Researcher: The target is a SpoVG family protein from Oscillospiraceae.

Target sequence: MKFRKINVHPLRGADPRLRAVANILTADGYAINGIRVYEDKGKMYVRFPIVHSEARAWKAGRAANFAFTPCTHAARREIEGAILEAYKMKTGNVAGFEQRSVQ

Starting binder: PSRELQLELKASLKEKTRFANRLEAKPGQGLTPEDIATIRRLKRQVKGIEAVLEEFLKMDPAEVDAAEFDDLAVAAVNIGFALEILKEKQ

Co-folded model of the target and the binder:
Amino acid sequence: MKFRKINVHPLRGADPRLRAVANILTADGYAINGIRVYEDKGKMYVRFPIVHSEARAWKAGRAANFAFTPCTHAARREIEGAILEAYKMKTGNVAGFEQRSVQ
Amino acid sequence: PSRELQLELKASLKEKTRFANRLEAKPGQGLTPEDIATIRRLKRQVKGIEAVLEEFLKMDPAEVDAAEFDDLAVAAVNIGFALEILKEKQ
């Protein structure tokens, strides 16, 4: 997937680990919204958007279906790295990276 | 979420409405009638979020579900992203 632009909006949430919301604009003209950036214990990670009907299952400790998620290690590293790099450029934050999304 | 955080979201939603109104008033050469319809849809979405937030503001902050609040805050940011795309076309 070729990225045209990654937008990052810093955000304080009710969850103190939440740092930002991001979207991806693809070269093919799609927008992927609802990506969240978290920081916990000095490690940053990305959470991909979930299917809305799965939000209740996720709160109950059940597995959730993602509306968008990388399904290979290489794809995960590429997209998470790009998002976290965009976050660093936006905020100047240099906290450590997490190599894969924790769900 | 704290009352301060709730009021911060409220202020953000008002700014998004003002931004959308400015785009609609002066669409320039780049915004099409379809883009204007999109701006109007985004304003309706902002109003929907404001209505839920007004219900939260009537509650004890401790009783407002943190995940539900963050879902609204994220939706507000997504509306902001959509408006910025339209601004770039203007």
């Amino acid at each position: 997937m070729k990225f045209r632009k990654i937008n990052v909006h810093p955000l304080r949430g009710a969850d103190p680990r939440l740092r930002a919301v991001a979207n991806i604009l693809t070269a093919d003209g799609y927008a992927i919204n609802g990506i969240r950036v978290y920081e916990d214990k000095g490690k940053m990670y990305v959470r991909f958007p979930i299917v809305h009907s799965e939000a209740r299952a996720w709160k109950a400790g059940r597995a959730a279906n993602f509306a968008f998620t990388p399904c290979t290690h290489a794809a995960r590293r590429e997209i998470e790295g790009a998002i976290l790099e965009a976050y660093k450029m936006k905020t100047g934050n240099v906290a450590g990276f997490e190599q894969r999304s924790v769900q | 979420p704290s009352r301060e955080l709730q009021l911060e979201l409220k202020a953000s939603l008002k700014e998004k409405t003002r931004f959308a109104n400015r785009l609609e008033a002066k669409p320039g050469q780049g915004l099409t009638p379809e883009d204007i319809a999109t701006i109007r849809r985004l304003k309706r979405q902002v109003k929907g979020i404001e209505a839920v937030l007004e219900e939260f503001l009537k509650m004890d902050p401790a009783e407002v579900d943190a995940a539900e609040f963050d879902d609204l805050a994220v939706a507000a940011v997504n509306i902001g992203f959509a408006l910025e795309i339209l601004k770039e076309k203007q």

Modeller: All structures and binding outcomes here are computed predictions, and none has been measured.

Researcher: The first mutant has D65->N, D71->I and F81->L. Binder D65 and D71 form salt bridges with target K59 and R36, while F81 lies against strand residues including N7, H9 and N23.

Modeller: Together they are predicted to weaken binding greatly, and no reliable pose emerges. Losing the charges or the ring could be responsible.

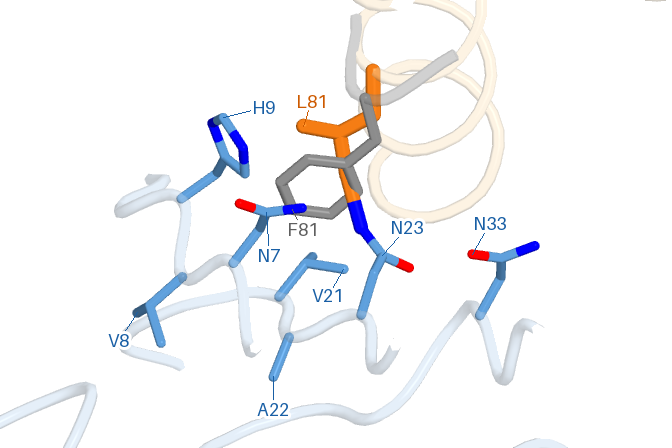
F81->L near target N7, H9 and N23, with the old side chain gray, the new one orange and target residues blue. In every panel, a dashed line is a polar contact in that particular model; only those that persist from model to model count as bonds in the text.

Researcher: What about A73->I, V74->T and V77->Y? These helix positions touch target L11, V21/R36 and H9/L11/V21, respectively.

Modeller: This mutant ranks far worse, with its placement uncertain. Added bulk or polarity may spoil a close, largely hydrophobic fit.

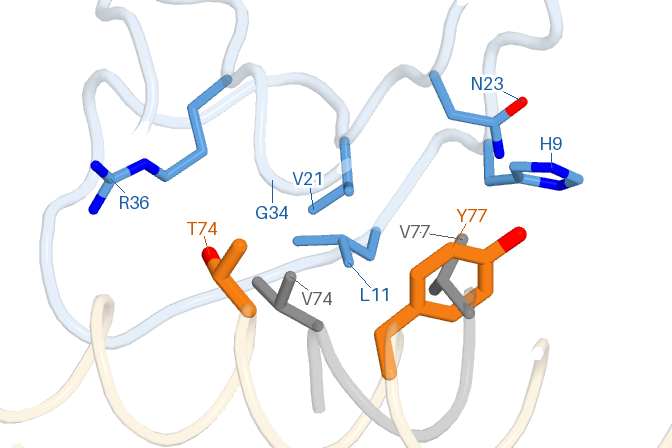
V77->Y and V74->T near target H9, L11, V21 and R36.

Researcher: D65->Y replaces the partner of target K59, and F81->Y adds a hydroxyl to the ring over the strands.

Modeller: It is expected to be a weaker binder. Y81 hydrogen-bonds to target N7 but leaves V21, and the salt bridges to target K59 and K5 disappear, perhaps outweighing the new bond.

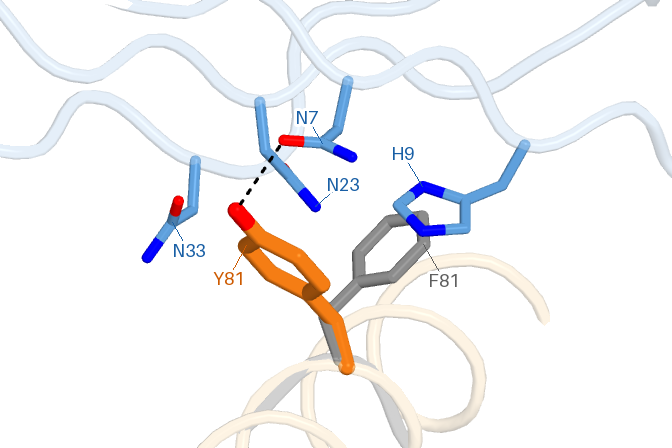
F81->Y near target N7, H9 and N23, with the old binder laid onto the new pose.

Researcher: And E4->G with N78->S? Binder E4 grazes target R12, and N78 grazes V21, N33 and G34.

Modeller: The pair is predicted to strengthen binding and becomes the parent. G4 makes no lasting contact, but S78 hydrogen-bonds to target N23 and the G34 backbone, while binder F81 shifts toward target K5 and I24. The shorter polar side chain probably fits better, though it isn't tested alone.

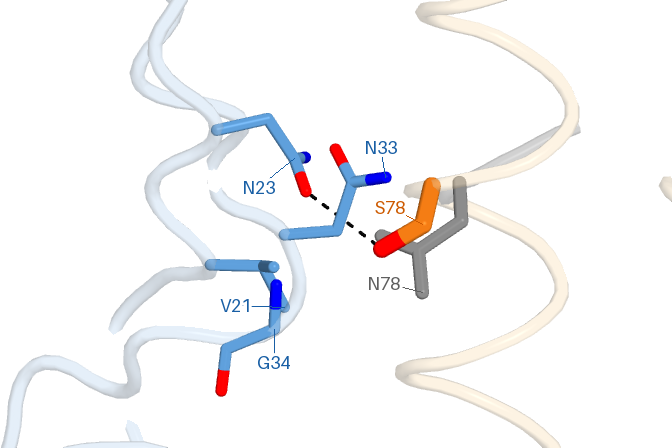
N78->S near target N23, N33 and G34.

Researcher: Next come T32->S in a binder loop and A67->E in the third helix. Neither old residue steadily touches the target.

Modeller: They are predicted to boost binding, so both carry forward. S32 stays off the interface, while E67 forms salt bridges with target R36 and R47. An acid beside those arginines is the likely benefit.

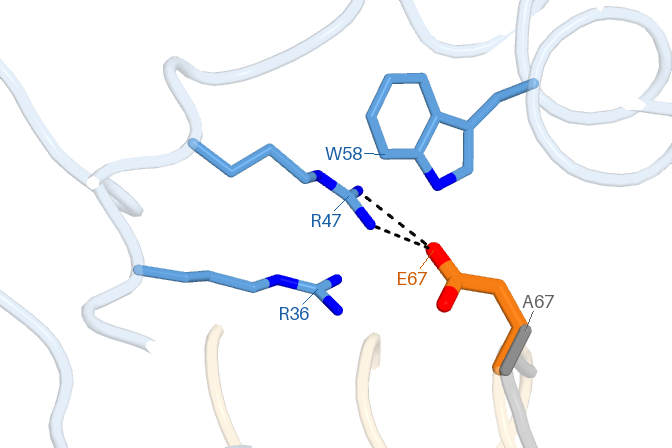
A67->E near target R36, R47 and W58.

Researcher: How about E8->Q, V77->L and F81->I? Binder E8 pairs with target R12, V77 touches H9, L11 and V21, and F81 now covers K5, N7 and N23 through L25.

Modeller: That ranks far below the parent. Q8 loses the salt bridge, L77 leaves target H9, and I81 touches only H9. Binder S78 also loses its bond to target N23, so the damage seems to spread.

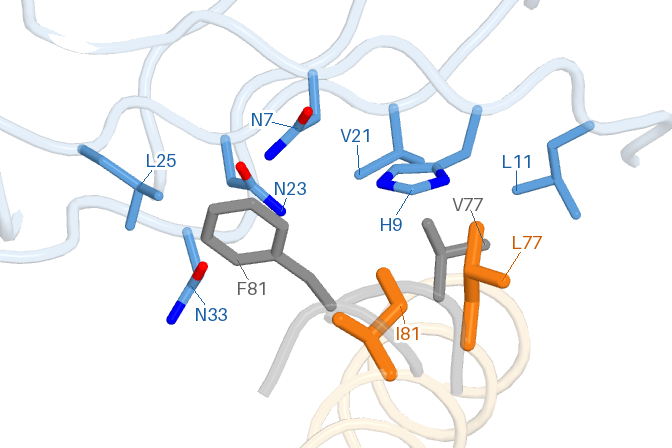
F81->I and V77->L near target H9, L11, V21 and N23.

Researcher: Consider A66->F, V77->N and F81->H. Binder A66 rests on target A14, and the other two on the strands.

Modeller: A much weaker binder is expected, with no dependable pose. Making two hydrophobic contacts polar is a plausible cause.

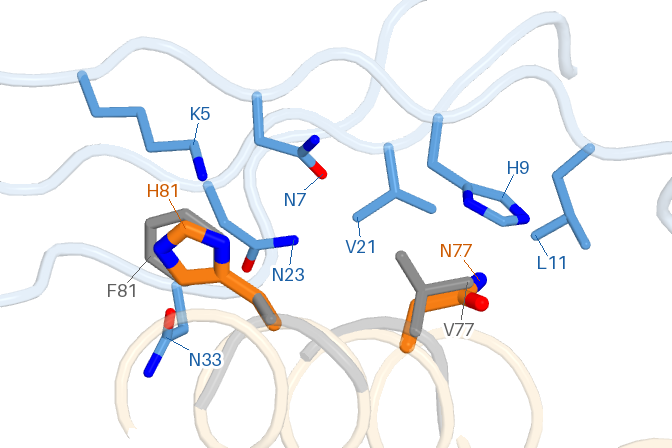
F81->H and V77->N near target H9, V21 and N23, with the mutant laid onto the parent's pose.

Researcher: What if F81->I comes with P1->K? Binder P1 touches target A14, away from F81's strand patch.

Modeller: This is predicted to diminish binding sharply. K1 makes no steady contact, I81 again reaches only target H9, and the S78 bond to target N23 goes. Branched isoleucine probably cannot cover the surface a flat ring does.

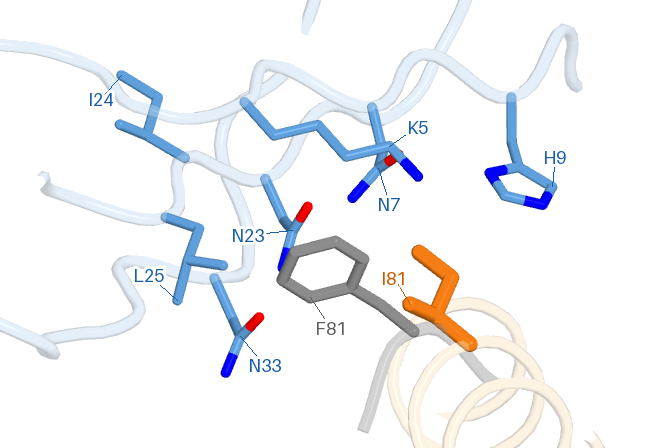
F81->I near target N7, H9 and N23.

Researcher: E8->P and F69->A alter the binder's contacts with target R12 and A14, respectively.

Modeller: The mutant ranks far worse. The R12 salt bridge vanishes, A69 scarcely reaches A14, and binder S78 loses its hydrogen bonds. Proline may also distort the first helix.

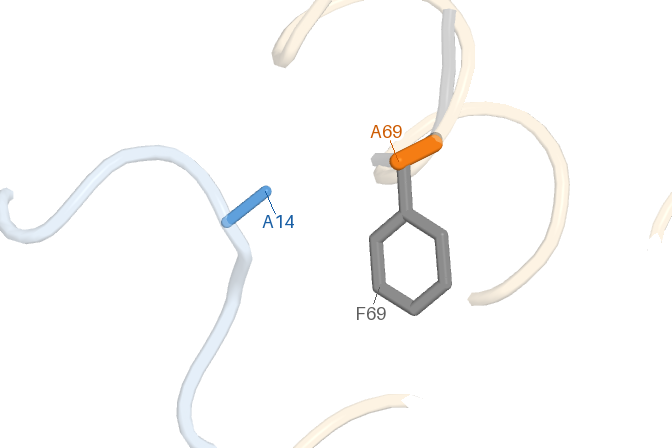
F69->A near target A14.

Researcher: Then A66->F, F69->L and D71->E? The first two binder residues touch target A14, and D71 pairs with R36.

Modeller: They are predicted to weaken binding, even though E71 reaches both target R36 and R47. F66 keeps A14, but L69 only brushes it, and binder P1, L5 and V77 lose contacts along the target's L11 to A14 loop. Looser packing there may be the cost.

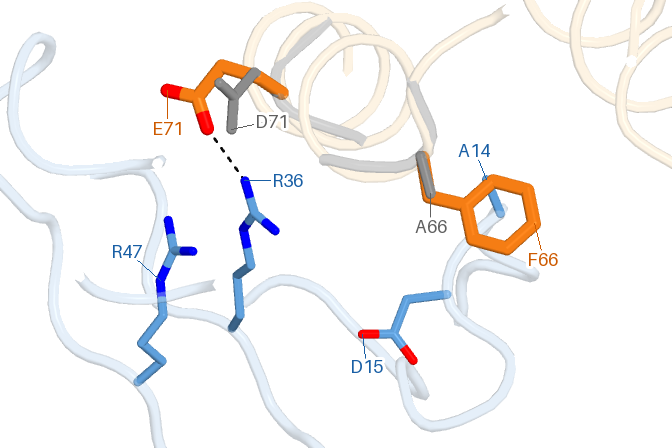
D71->E and A66->F near target A14, R36 and R47.

Researcher: Take A66->I, E67->L and E88->Q. Binder A66 touches target A14, E67 pairs with R36 and R47, and E88 with K5.

Modeller: Expect a far weaker binder. I66 retains A14, L67 rests against target K59, and Q88 hardly meets K5. Neutral side chains cannot replace those salt bridges, which likely explains the drop.

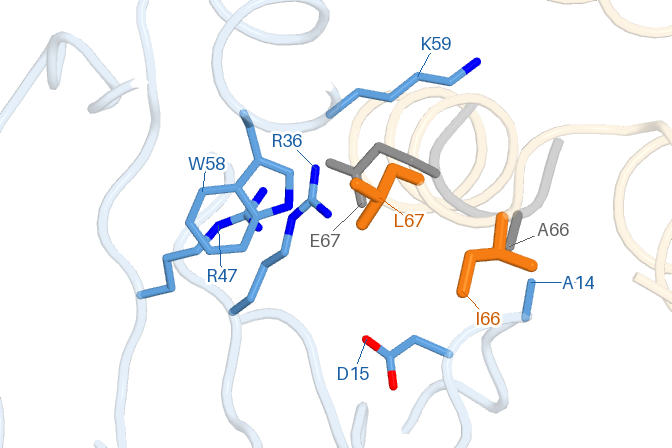
E67->L and A66->I near target A14, R36, R47 and K59.

Researcher: What of D70->E and S78->V? Binder D70 hydrogen-bonds to the backbone of target A14 and D15, and S78 to N23 and G34.

Modeller: It ranks far worse and has no trustworthy pose. Valine lacks the hydroxyl, and glutamate may be too long for the backbone bonds. Either could be enough.

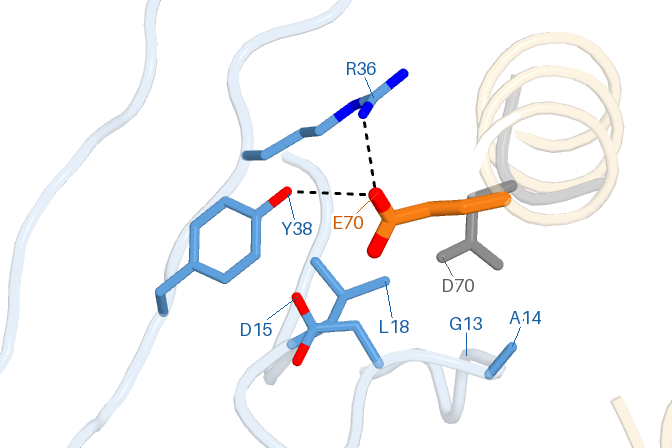
D70->E near target G13, A14 and D15.

Researcher: A66->R and F81->L replace the alanine on target A14 and the ring on the strands.

Modeller: These are predicted to diminish binding greatly. R66 gains a bond to the A14 backbone, but L81 keeps only target N23, and binder S78 loses its hold on target N23 and N33. The ring may help seat its neighbours.

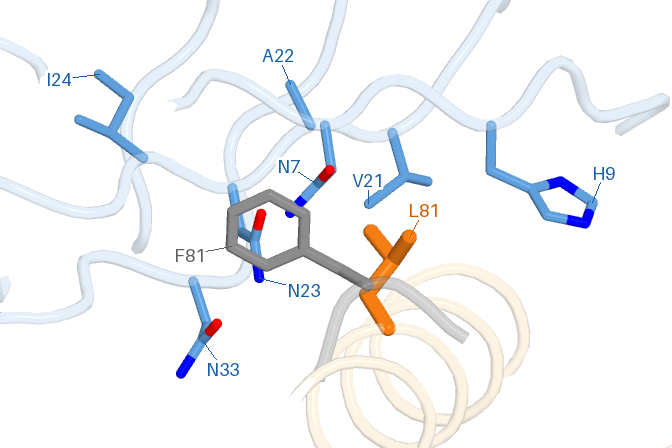
F81->L near target N7, N23 and I24.

Researcher: And E8->W with V74->Q? Binder E8 pairs with target R12, while V74 sits against V21, G34 and R36.

Modeller: This one ranks far worse and adopts a different pose. W8 has no stable partner, and Q74 ends up by target N23, L25 and A31. Glutamine may be too long and polar for the valine's site.

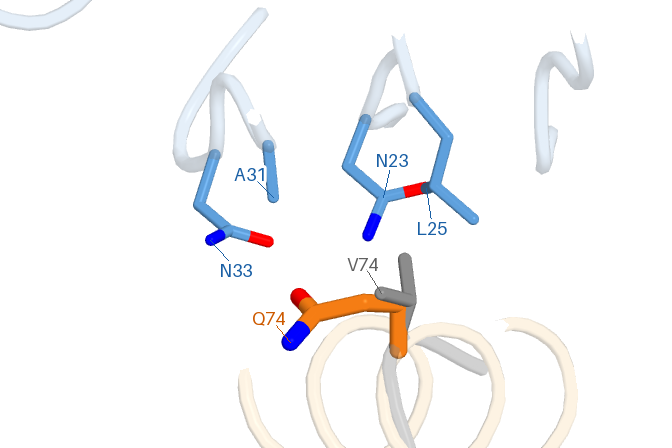
V74->Q near target N23, L25 and A31, with the old binder laid onto the new pose.

Researcher: How do L5->Y and K16->L fare? Binder L5 touches target R12 and G13, while K16 has no steady contact.

Modeller: They are predicted to weaken binding severely. L16 stays off the target, Y5 only skims the loop, and binder S78 loses its hydrogen bonds. Tyrosine's bulk may nudge the binder out of position.

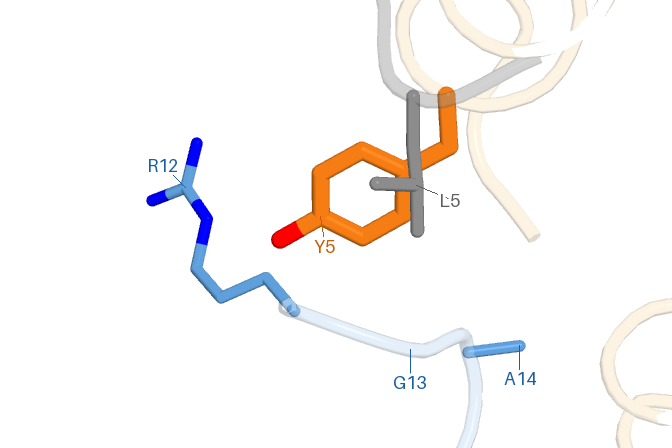
L5->Y near target R12, G13 and A14.

Researcher: Now V52->E, A73->L and A82->N. Binder A73 grazes target L11, and the others make no steady contact.

Modeller: This is expected to be a stronger binder, and it becomes the parent. L73 packs against target L11, N82 hydrogen-bonds to target N33, and binder E68 gains a salt bridge with target K59. E52 stays off the interface. The added packing and polar bonds may both help.

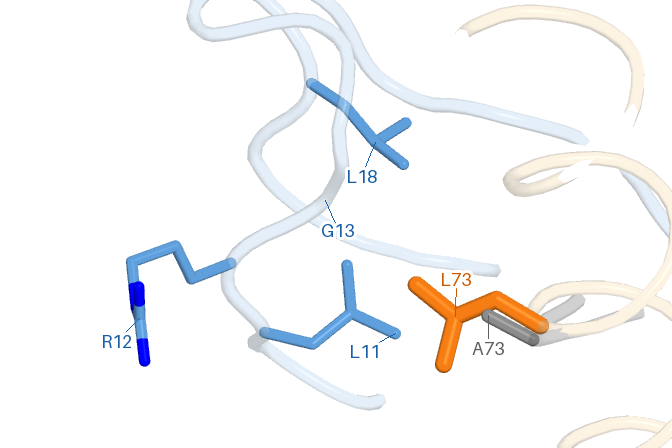
A73->L near target L11, G13 and L18.

Researcher: What about D65->N and F69->L, at the binder's salt bridge to target K59 and its contact with A14?

Modeller: It ranks about level, so the parent stays. N65 lets go of K59, but binder E67 and E68 lean against that lysine, perhaps compensating. L69 keeps A14.

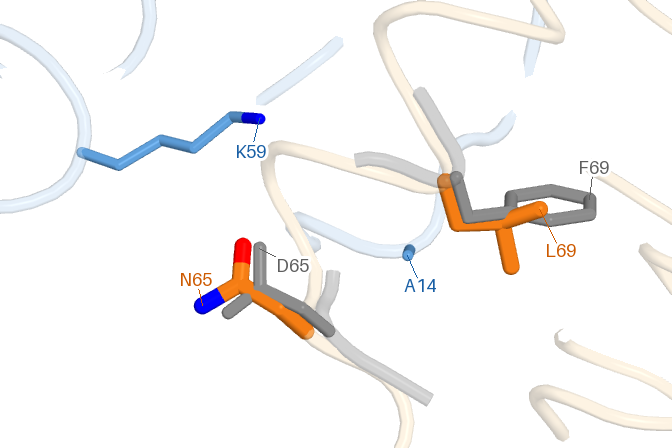
F69->L and D65->N near target A14 and K59.

Researcher: And A66->V with F69->L, where both old residues touch target A14?

Modeller: Predicted binding is essentially unchanged, and neither is kept. Both still meet A14, and V66 adds target D15, while binder L73 trades target L11 for G13. This edge appears to tolerate modest hydrophobic swaps.

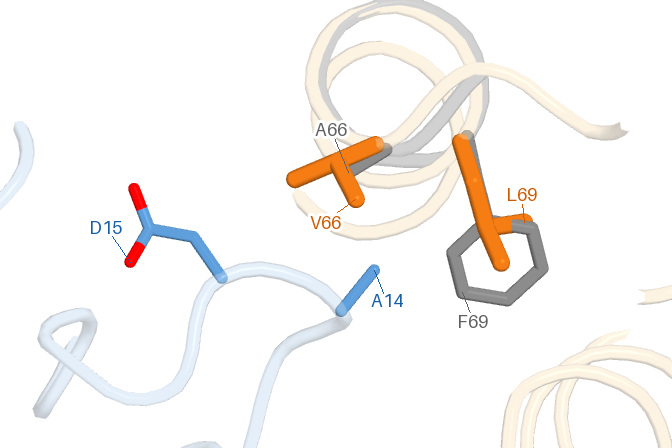
A66->V and F69->L near target A14 and D15.

Researcher: Which design is best overall?

Modeller: The one carrying E4->G, T32->S, V52->E, A67->E, A73->L, N78->S and A82->N. It ranks far better than the start, with a confidently predicted interface.

Final binder: PSRGLQLELKASLKEKTRFANRLEAKPGQGLSPEDIATIRRLKRQVKGIEAELEEFLKMDPAEVDAEEFDDLLVAAVSIGFNLEILKEKQ

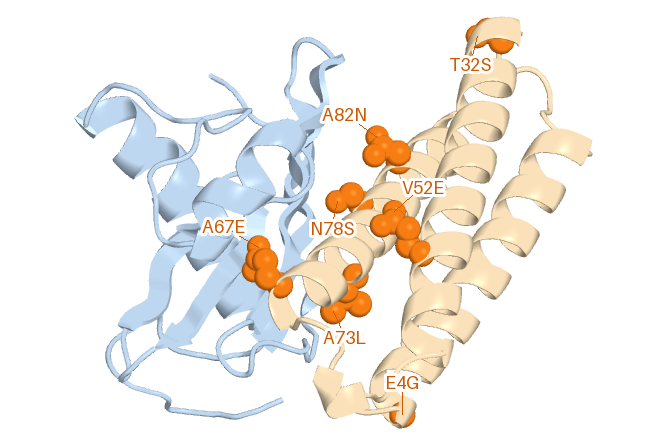
The final complex, with the target pale blue, the binder pale orange and side chains that differ from the start as orange spheres.

Researcher: What does this target want from a binder?

Modeller: The predictions favor a third helix laid across the target's strands, with compact valines at binder 74 and 77 over target V21, leucine at 73 near L11, and phenylalanine at 81. Every mutant replacing that phenylalanine ranks worse, least severely with tyrosine.

They also favor short polar side chains on the binder: D70 for the target's loop backbone, S78 for N23 and G34, and N82 for N33. Binder acids at 8, 67, 71 and 88 complement target R12, R36, R47 and K5. Binder 65 and 69 look more forgiving.

Avoid shrinking the ring at 81, putting polar or bulky residues at 74 and 77, enlarging L5, or neutralizing those acids. Since the changes come in groups, each single position's role remains an inference.